The target was the glycine cleavage system H protein from Bordetella avium, or possibly one domain of it, a small carrier protein that works in glycine breakdown. The site ran across a short helix (Asp33, Gln34, Leu35), strand residues Val39, Phe40, Val58, Glu60, Ala64, Ala65 and Asp67, and loop residues Gly36, Asp37, Asp43, Ser61, Val62 and Lys63. It was largely acidic, with small greasy patches and one prominent lysine, Lys63.

Target sequence: MSLPTDRKYTTSHEWVKAEGDVFVVGITENAQDQLGDLVFVGDVSVGANLKAGETAGVVESVKAASDIYAPVDGVIVAFNDELEANPNLINESAFTAWIFKIKPLNAADADKLLDAAGYEAVANG

The binder was an antibody Fv. H: and L: mark its heavy and light chains, each numbered sequentially from its first residue; residues without a prefix belong to the target.

Starting antibody, heavy then light chain: VH: QVQLVESGGGVVQPGGSLRLSCAASGFTFSDHDMHWVRQVPGKGLEWVAIIRYKKGRQYYADSVQGRFTISRDNSKKTLFLRMNSLRAEDTAVYYCAKDLGTDPYFAYWGQGTLVTVSS VL: DIQMTQSPSTLSASVGDRVTITCRASQGIKNQLAWYQQKPGKAPKLLIYKASTLQSGVPSRFSGSGSGTEFTLTITSLQPEDFATYYCQQASNRLTFGQGTKVEIK

The two are predicted to dock like this:
């Protein structure tokens, strides 16, 4: 599956897409595939003030659990509550099923993130 | 050396309850997911339940969902399985198991404890 | 759940034989498969994980291969201690085991 070029990526397998003054964040197709069928998405605290690299939430399958990290410094402003009842939406469409939105402290911090080509090297490496 | 020692098995009537324990040593118990796996005498293996070390979430096989509860006490390095509404098909040797960390490949097992559900 | 079907159910062999046991998944599991050996009255022993990686301490006569839906365990020169029951296990989703293959002395 080709990587969308309309967004940025992290080395920890988050995708980050600008939407107005917030960043929309999910996990990549590679990440959901490695985890298998998800049974839990949560532990996202709306209002939390996070540094880049701090845990913003958790995804779990029966076989594995993984933290989702804040891609930039900022404040969590939304959690996708459809994922509480239907975590498998991420398995069906990882690049559509966003997990949280973060309002960045500095919007230019997205420039430090990977483009699709840069992430492809991480995902294949 | 990793050691896992199960206890609490026995004979119980259908509809009854039983609590299994697994004493763990030789590793940092609080840093590892823990599992129960069972084996019907003369038949195959069935994964039963997992409890995560982080946040303690539990997941179950469909065959036991709603009847069994996995739990842990990190200070006592002990894993538990509370079994309610027991059925004849729950008769098995129950193993406590520790995986390799990234995927659940069970590298360490206890010796097992037999549960017999018989009227 | 992903069903795991082993074949054969029972295999008769002599010391020194090459034996092959097959495990088939009802859907693709990539390389997320383990093999276990179990002797009577003992817990299972992990032999191979990720389809082909030998667990520490397992003799090199054991090997695993396959991906997707078809997997094999091979013992290249059967030893007396290898007479046992062998199980495959998928780790892709909801952890399921095959029903076992008993390797018996001929």
């Amino acid at each position: 599956m080709s990587l969308p070029t309309d967004r940025k990526y992290t080395t920890s397998h988050e995708w980050v897409k600008a939407e107005g003054d917030v960043f929309v964040v999910g996990i990549t197709e590679n990440a959901q595939d490695q985890l298998g069928d998800l049974v839990f998405v949560g532990d996202v605290s709306v209002g939390a003030n996070l540094k880049a690299g701090e845990t913003a939430g958790v995804v779990e399958s029966v076989k594995a659990a993984s933290d989702i990290y804040a891609p930039v410094d900022g404040v969590i402003v939304a959690f996708n509550d459809e994922l509480e009842a239907n975590p498998n939406l991420i398995n069906e469409s990882a690049f559509t099923a966003w997990i949280f939105k973060i309002k960045p402290l500095n919007a230019a911090d997205a420039d430090k993130l990977l483009d699709a080509a840069g992430y492809e090297a991480v995902a294949n490496g | 050396q990793v050691q896992l020692v199960e206890s609490g098995g026995g004979v119980v009537q259908p509809g009854g309850s039983l609590r299994l324990s697994c004493a763990a040593s030789g590793f940092t118990f609080s840093d590892h997911d823990m599992h129960w796996v069972r084996q019907v005498p003369g038949k195959g293996l069935e994964w039963v339940a997992i409890i995560r070390y982080k946040k303690g979430r539990q997941y179950y096989a469909d065959s036991v969902q709603g009847r069994f509860t996995i739990s842990r006490d990190n200070s006592k390095k002990t894993l538990f399985l509370r079994m309610n509404s027991l059925r004849a098909e729950d008769t098995a040797v129950y193993y406590c198991a520790k995986d390799l960390g990234t995927d659940p490949y069970f590298a360490y097992w206890g010796q097992g404890t037999l549960v017999t559900v018989s009227s | 759940d992903i069903q795991m079907t082993q074949s054969p159910s029972t295999l008769s062999a002599s010391v020194g034989d090459r034996v092959t046991i097959t495990c088939r998944a009802s859907q693709g599991i990539k390389n997320q498969l383990a093999w276990y050996q179990q002797k009577p009255g003992k817990a299972p022993k992990l032999l191979i994980y990720k389809a082909s990686t030998l667990q520490s301490g397992v003799p090199s006569r054991f090997s695993g291969s396959g991906s997707g839906t078809e997997f094999t365990l091979t013992i290249t020169s059967l030893q007396p201690e290898d007479f046992a029951t062998y199980y495959c296990q998928q780790a892709s989703n909801r952890l399921t085991f095959g029903q076992g293959t008993k390797v018996e002395i001929k």

At the start, H:Arg52, H:Lys54, H:Lys55 and H:Arg57 in CDR-H2 paired with target acids, and H:Tyr59 packed among them. H:Pro104 lay on Lys63, while the light chain reached Asp33, Asp37, Val62 and Lys63. Nothing here was tested in the laboratory: the structures and all effects on binding are a model's predictions.

The variant with L:Ser92 to Tyr and L:Leu95 to Met, both in CDR-L3, showed better predicted binding and became the template. Ser92 had only grazed Gly36 and Lys63; Tyr92 also brushed Asp33. Leu95 had no steady partner, whereas Met95 lightly met Val62. The larger side chains probably offered more surface to the target, but the two swaps were not separated.

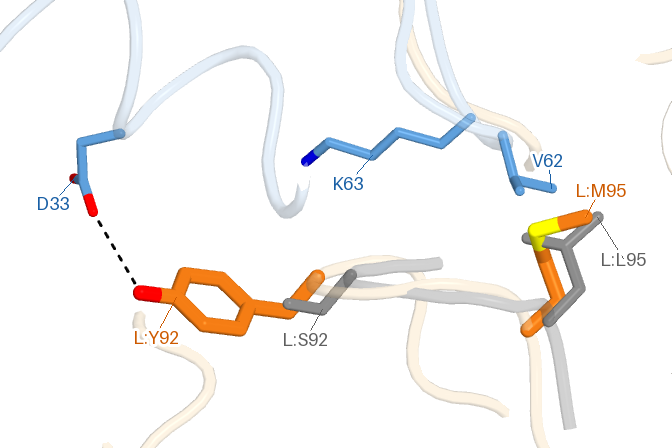
L:Ser92 to Tyr and L:Leu95 to Met, near target Asp33, Val62 and Lys63; old side chains are gray, new ones orange and target residues blue. Dashes in these pictures mark polar contacts in a single prediction; the text goes by what most predictions agree on, which may be fewer bonds.

Flagging L:Lys30 to Arg, in CDR-L1: probably indistinguishable from the template, which stayed as it was. Lys30 formed a salt bridge with Asp33, and Arg30 formed one too. Keeping the positive charge was probably what mattered here.

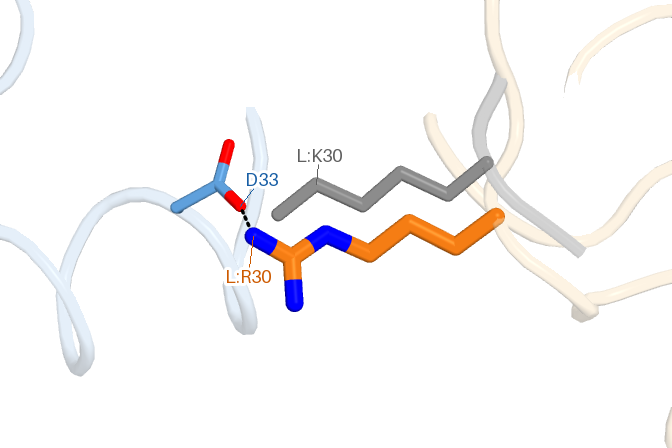
L:Lys30 to Arg, opposite target Asp33.

Our model suggested that H:Tyr59 to Ala, in CDR-H2, badly hindered recognition of the target, so the template was kept. Tyr59 had packed on Val39, Glu60 and Val62 and hydrogen-bonded to Glu60. Alanine has neither the ring nor the hydroxyl to do this, and the model could no longer place the antibody with confidence.

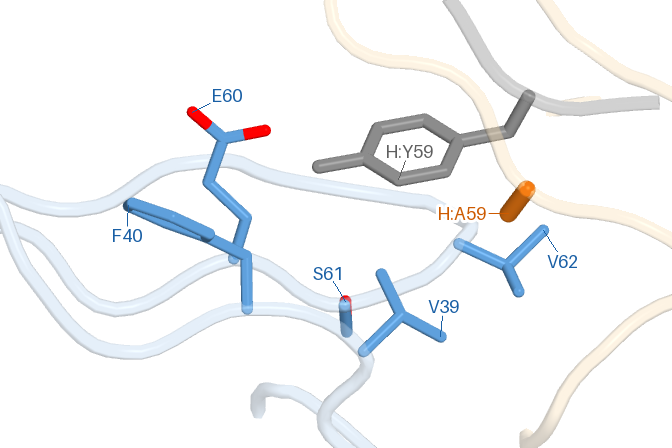
H:Tyr59 to Ala, with target Val39, Phe40, Glu60, Ser61 and Val62.

The variant with H:Ile50 to Val and H:Arg57 to Trp in CDR-H2, plus L:Ala91 to Ile in CDR-L3, showed far poorer predicted binding and was set aside. Arg57 had packed on Phe40 and Glu60 and bridged both Asp43 and Glu60; Ile50 and Ala91 had made only slight contact, with Val62 and Lys63. Tryptophan is large but uncharged, so losing the ion pairs may have hurt. No reliable pose emerged, and the three swaps cannot be told apart.

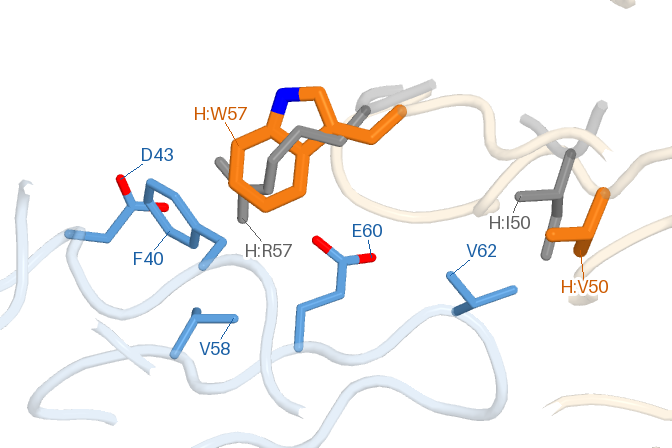
H:Arg57 to Trp and H:Ile50 to Val, with target Phe40, Asp43, Val58, Glu60 and Val62.

Flagging H:Asp103 to Leu, in CDR-H3: probably indistinguishable from the template, which was not changed. In the template Asp103 formed a salt bridge with Lys63; Leu103 packed against that lysine instead. H:Arg52 also lost its packing on Ala64. Contact with the lysine's carbon chain may have made up for the missing charge.

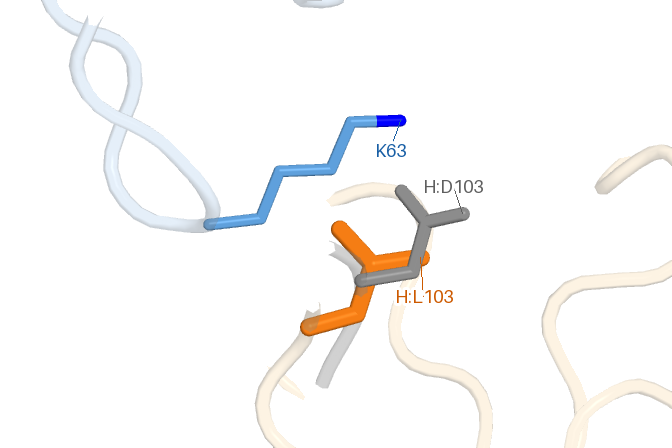
H:Asp103 to Leu, beside target Lys63.

Our model suggested that H:Arg57 to Ile in CDR-H2, together with H:Thr102 to Met in CDR-H3, severely hindered recognition of the target; neither was kept. Ile57 retained only a trace of contact with Glu60, losing Arg57's salt bridges and its packing on Phe40. Met102 lost Thr102's faint touches on Lys63 and Ala64. L:Tyr92 now packed on Asp33, and L:Asn93 gained a hydrogen bond to the backbone of Asp37, yet neither rescued the prediction. An uncharged side chain facing two acids is a likely weakness, though the swaps were made together.

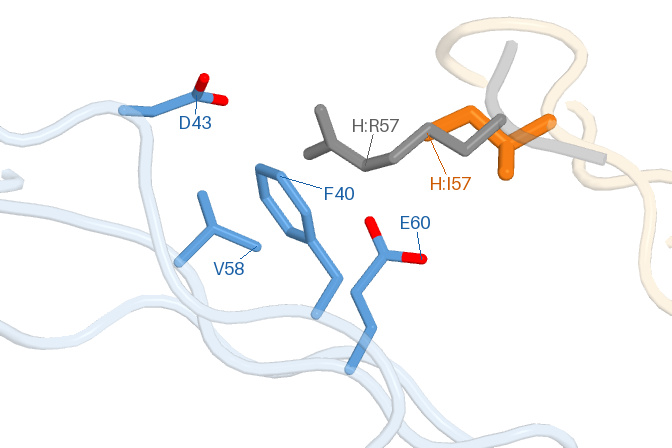
H:Arg57 to Ile, with target Phe40, Asp43, Val58 and Glu60.

The variant with L:Gln32 to Lys, in CDR-L1, showed better predicted binding and became the new template. Gln32 had hydrogen-bonded to Lys63. Lys32 bonded to Gln34 instead, although it sat near Lys63, a like charge. L:Asn93 gained a hydrogen bond to the backbone of Asp37, and L:Met95 now packed on Lys63. An added positive charge may suit the acidic surroundings despite that one unfavorable neighbor.

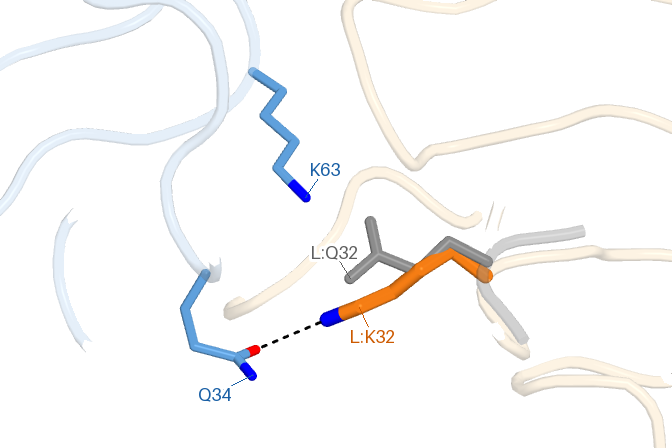
L:Gln32 to Lys, with target Gln34 and Lys63.

Flagging H:Arg57 to Met in CDR-H2 and H:Pro104 to Trp in CDR-H3: probably much looser than the template, which remained. Methionine is flexible but cannot pair with Asp43 and Glu60 as Arg57 had. Pro104 had packed on Lys63, and what the bulkier tryptophan did there is unknown, because the predicted pose was not dependable. The blame cannot be divided.

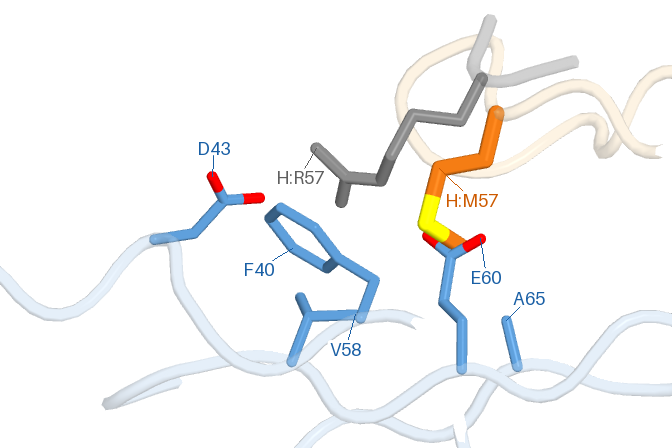
H:Arg57 to Met, laid onto the earlier design's pose, with target Phe40, Asp43, Val58, Glu60 and Ala65.

Our model suggested that H:Pro104 to Tyr in CDR-H3, with L:Lys32 to Glu in CDR-L1, greatly hindered recognition of the target, and the template stood. Pro104 had packed on Lys63; Lys32 had bonded to Gln34. Glutamate reversed a charge in a mostly acidic area, a plausible cost, but the tyrosine may have contributed too. The new contacts could not be read with any confidence.

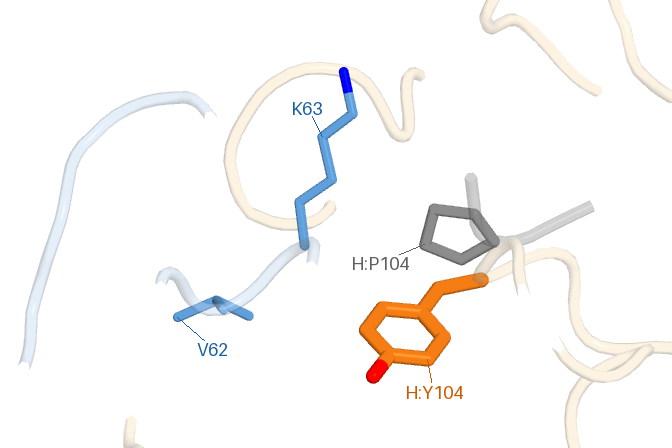
H:Pro104 to Tyr, near target Val62 and Lys63.

The variant with H:Arg52 to Ser and H:Lys55 to Tyr in CDR-H2, plus L:Lys32 to Asp in CDR-L1, showed far poorer predicted binding and was dropped. Arg52 had bridged Glu60, hydrogen-bonded to the backbone of Ser61, Val62 and Ala64, and packed on Ala64 and Ala65. Lys55 had bridged Asp43, and Lys32 had bonded to Gln34. Three positive charges vanished from an acidic site at once, which probably hurt, and the model lost its footing on the pose.

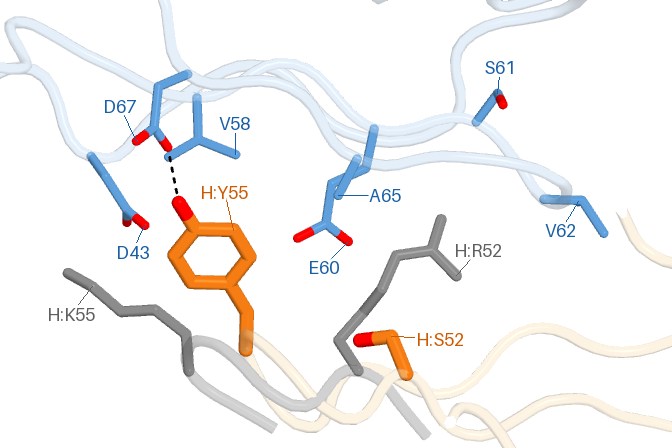
H:Arg52 to Ser and H:Lys55 to Tyr, with target Asp43, Val58, Glu60, Ser61, Val62, Ala65 and Asp67.

Flagging H:Asp103 to Gln in CDR-H3, with L:Tyr92 to Asn and L:Arg94 to Glu in CDR-L3: probably much looser than the template, which was retained. Gln103 replaced the salt bridge to Lys63 with hydrogen bonds to Lys63 and to the backbone of Gln34. Asn92 kept its backbone hydrogen bond to Lys63 but lost Tyr92's bond to Asp33. Glu94 still packed on Val62, as Arg94 had. L:Lys30 gained packing on Asp33, while L:Lys32 exchanged its side-chain bond with Gln34 for bonds to the backbone of Asp33 and Gln34. With so much contact surviving, the contacts do not explain so large a drop.

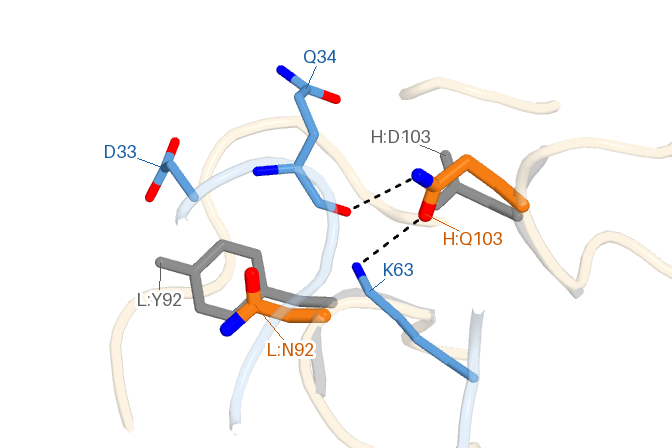
L:Tyr92 to Asn and H:Asp103 to Gln, with target Asp33, Gln34 and Lys63.

Our model suggested that H:Arg57 to Lys in CDR-H2, H:Asp103 to Glu in CDR-H3 and L:Asn93 to Pro in CDR-L3 together strongly hindered recognition of the target; none was carried forward. The first two preserved charge. Asn93, however, had packed on Asp37 and hydrogen-bonded to both its side chain and backbone, and proline's side chain cannot hydrogen-bond. That loss is one candidate among three, as the pose was too uncertain to decide.

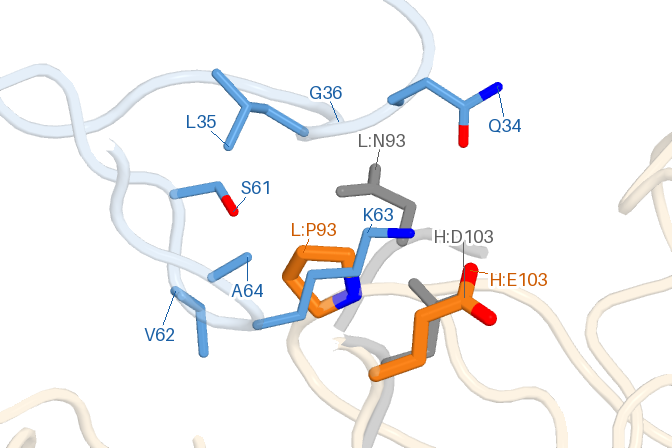
L:Asn93 to Pro and H:Asp103 to Glu, laid onto the earlier design's pose, with target Gln34, Leu35, Gly36, Ser61, Val62, Lys63 and Ala64.

The variant with H:His32 to Asn and H:Asp33 to Glu in CDR-H1, plus L:Tyr92 to Asp in CDR-L3, showed better predicted binding and became the template. Neither heavy-chain position had held a steady contact; Asn32 still had none, and Glu33 just reached Lys63. Asp92 kept the backbone hydrogen bond to Lys63 but gave up Tyr92's bond to Asp33, while L:Lys30 gained packing on Asp33. Negative charge near Lys63 may have helped, though no new salt bridge appeared and the swaps were not separated.

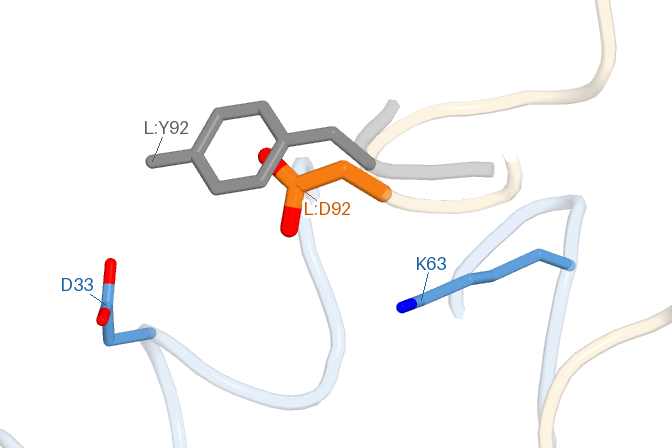
L:Tyr92 to Asp, near target Asp33 and Lys63.

Flagging H:Pro104 to Ala in CDR-H3, with L:Ala91 to Val and L:Asp92 to Leu in CDR-L3: probably much looser than the template, which was left alone. Ala104 only skimmed Lys63, where Pro104 had packed. Val91 kept the backbone hydrogen bond to Lys63, but Leu92 lost its own and merely grazed Gly36 and Lys63. H:Asp103 gained packing on Lys63, and H:Tyr59 lost its packing on Glu60. Weaker hold on Lys63 may be part of the reason.

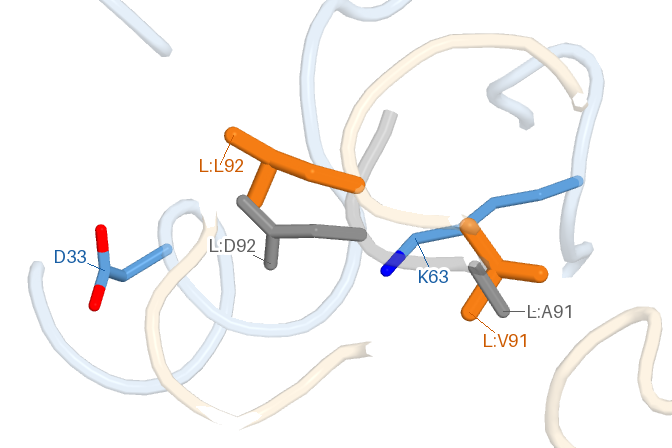
L:Asp92 to Leu and L:Ala91 to Val, with target Asp33 and Lys63.

Our model suggested that H:Arg52 to Gln, in CDR-H2, severely hindered recognition of the target, so the template stayed. This was a single swap. Glutamine is polar and can hydrogen-bond, but it lacks the charge that let Arg52 bridge Glu60. That loss probably mattered, though without a trustworthy pose the surviving contacts are unknown.

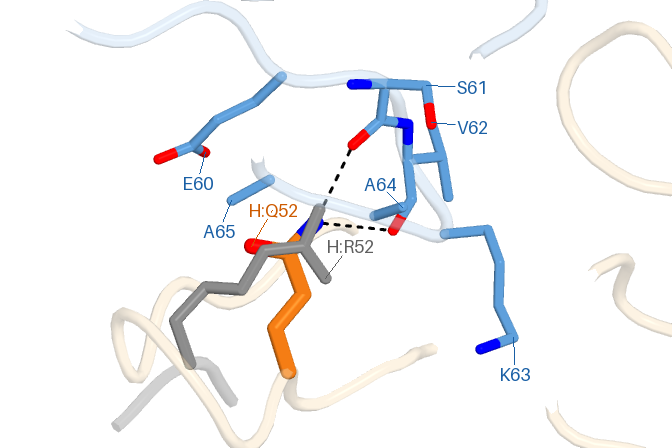
H:Arg52 to Gln, with target Glu60, Ser61, Val62, Lys63, Ala64 and Ala65.

The variant with H:Arg52 to Leu in CDR-H2, plus L:Lys30 to Tyr and L:Lys32 to Gln in CDR-L1, showed far poorer predicted binding and was not adopted. Leucine could neither bridge Glu60 nor hydrogen-bond to the neighboring backbone. Tyr30 gave up the charge that had paired with Asp33, and Gln32 undid an earlier gain. Fewer positive charges facing acids is the likely theme, but the pose was unclear and the shares unknown.

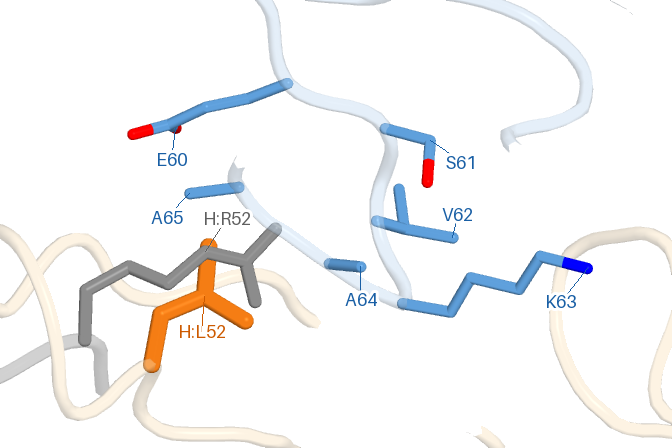
H:Arg52 to Leu, with target Glu60, Ser61, Val62, Lys63, Ala64 and Ala65.

Flagging H:Arg52 to Val and H:Arg57 to Lys, both in CDR-H2: probably much looser than the template, which again held. Valine lacked both the charge and the hydrogen-bonding groups of Arg52. Lys57 kept its charge, so the loss at position 52 may weigh more, but this pair cannot prove it, and no firm pose was available.

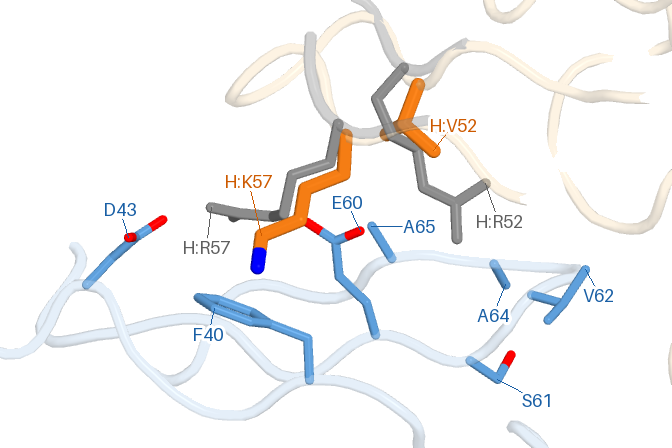
H:Arg52 to Val and H:Arg57 to Lys, laid onto the earlier design's pose, with target Phe40, Asp43, Glu60, Ser61, Val62, Ala64 and Ala65.

The overall best was therefore the template carrying H:His32 to Asn, H:Asp33 to Glu, L:Gln32 to Lys, L:Ser92 to Asp and L:Leu95 to Met, predicted to bind far better than the starting antibody.

Final antibody, heavy then light chain: VH: QVQLVESGGGVVQPGGSLRLSCAASGFTFSDNEMHWVRQVPGKGLEWVAIIRYKKGRQYYADSVQGRFTISRDNSKKTLFLRMNSLRAEDTAVYYCAKDLGTDPYFAYWGQGTLVTVSS VL: DIQMTQSPSTLSASVGDRVTITCRASQGIKNKLAWYQQKPGKAPKLLIYKASTLQSGVPSRFSGSGSGTEFTLTITSLQPEDFATYYCQQADNRMTFGQGTKVEIK

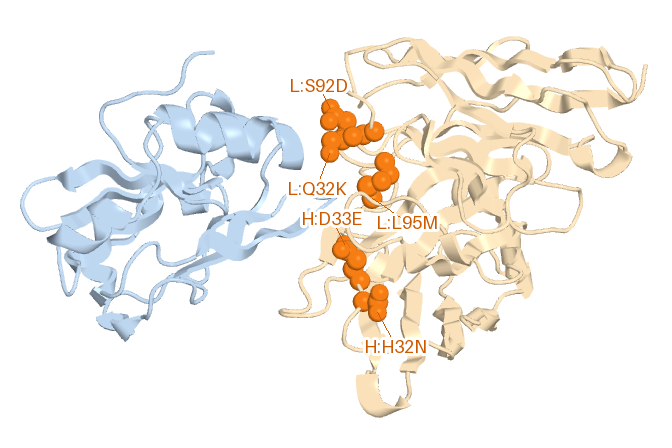
The whole final complex, with the target pale blue, the binder pale orange and the side chains that differ from the start shown as orange spheres.

For this target, the predictions favor a CDR-H2 that brings positive charge to the acidic strands and an aromatic ring between them. H:Arg52 should stay arginine: glutamine failed there alone, and serine, leucine and valine failed in combinations. H:Tyr59 needs its ring and hydroxyl, or at least far more than alanine offers. H:Arg57 is best left alone, since Trp, Ile, Met and Lys all appeared in much poorer variants, though never by themselves.

On the light chain, position 30 wants a positive charge facing Asp33, and lysine and arginine served equally. Position 32 favored lysine over glutamine; acidic replacements there appeared only in failed combinations. L:Asn93 is worth keeping for its bonds to Asp37, with the caution that proline was tried only alongside other swaps.

Around Lys63, the predictions favor close packing and some negative charge. H:Pro104 is the safer choice, as Trp, Tyr and Ala all fell in poor combinations. H:Asp103 is more tolerant, since leucine matched it. Position 92 accepted tyrosine and then aspartate within improved variants, while asparagine and leucine sat in poor ones. Above all, avoid stripping positive charge from the surface that meets Asp33, Asp43 and Glu60, and test bundled swaps singly before blaming any one of them.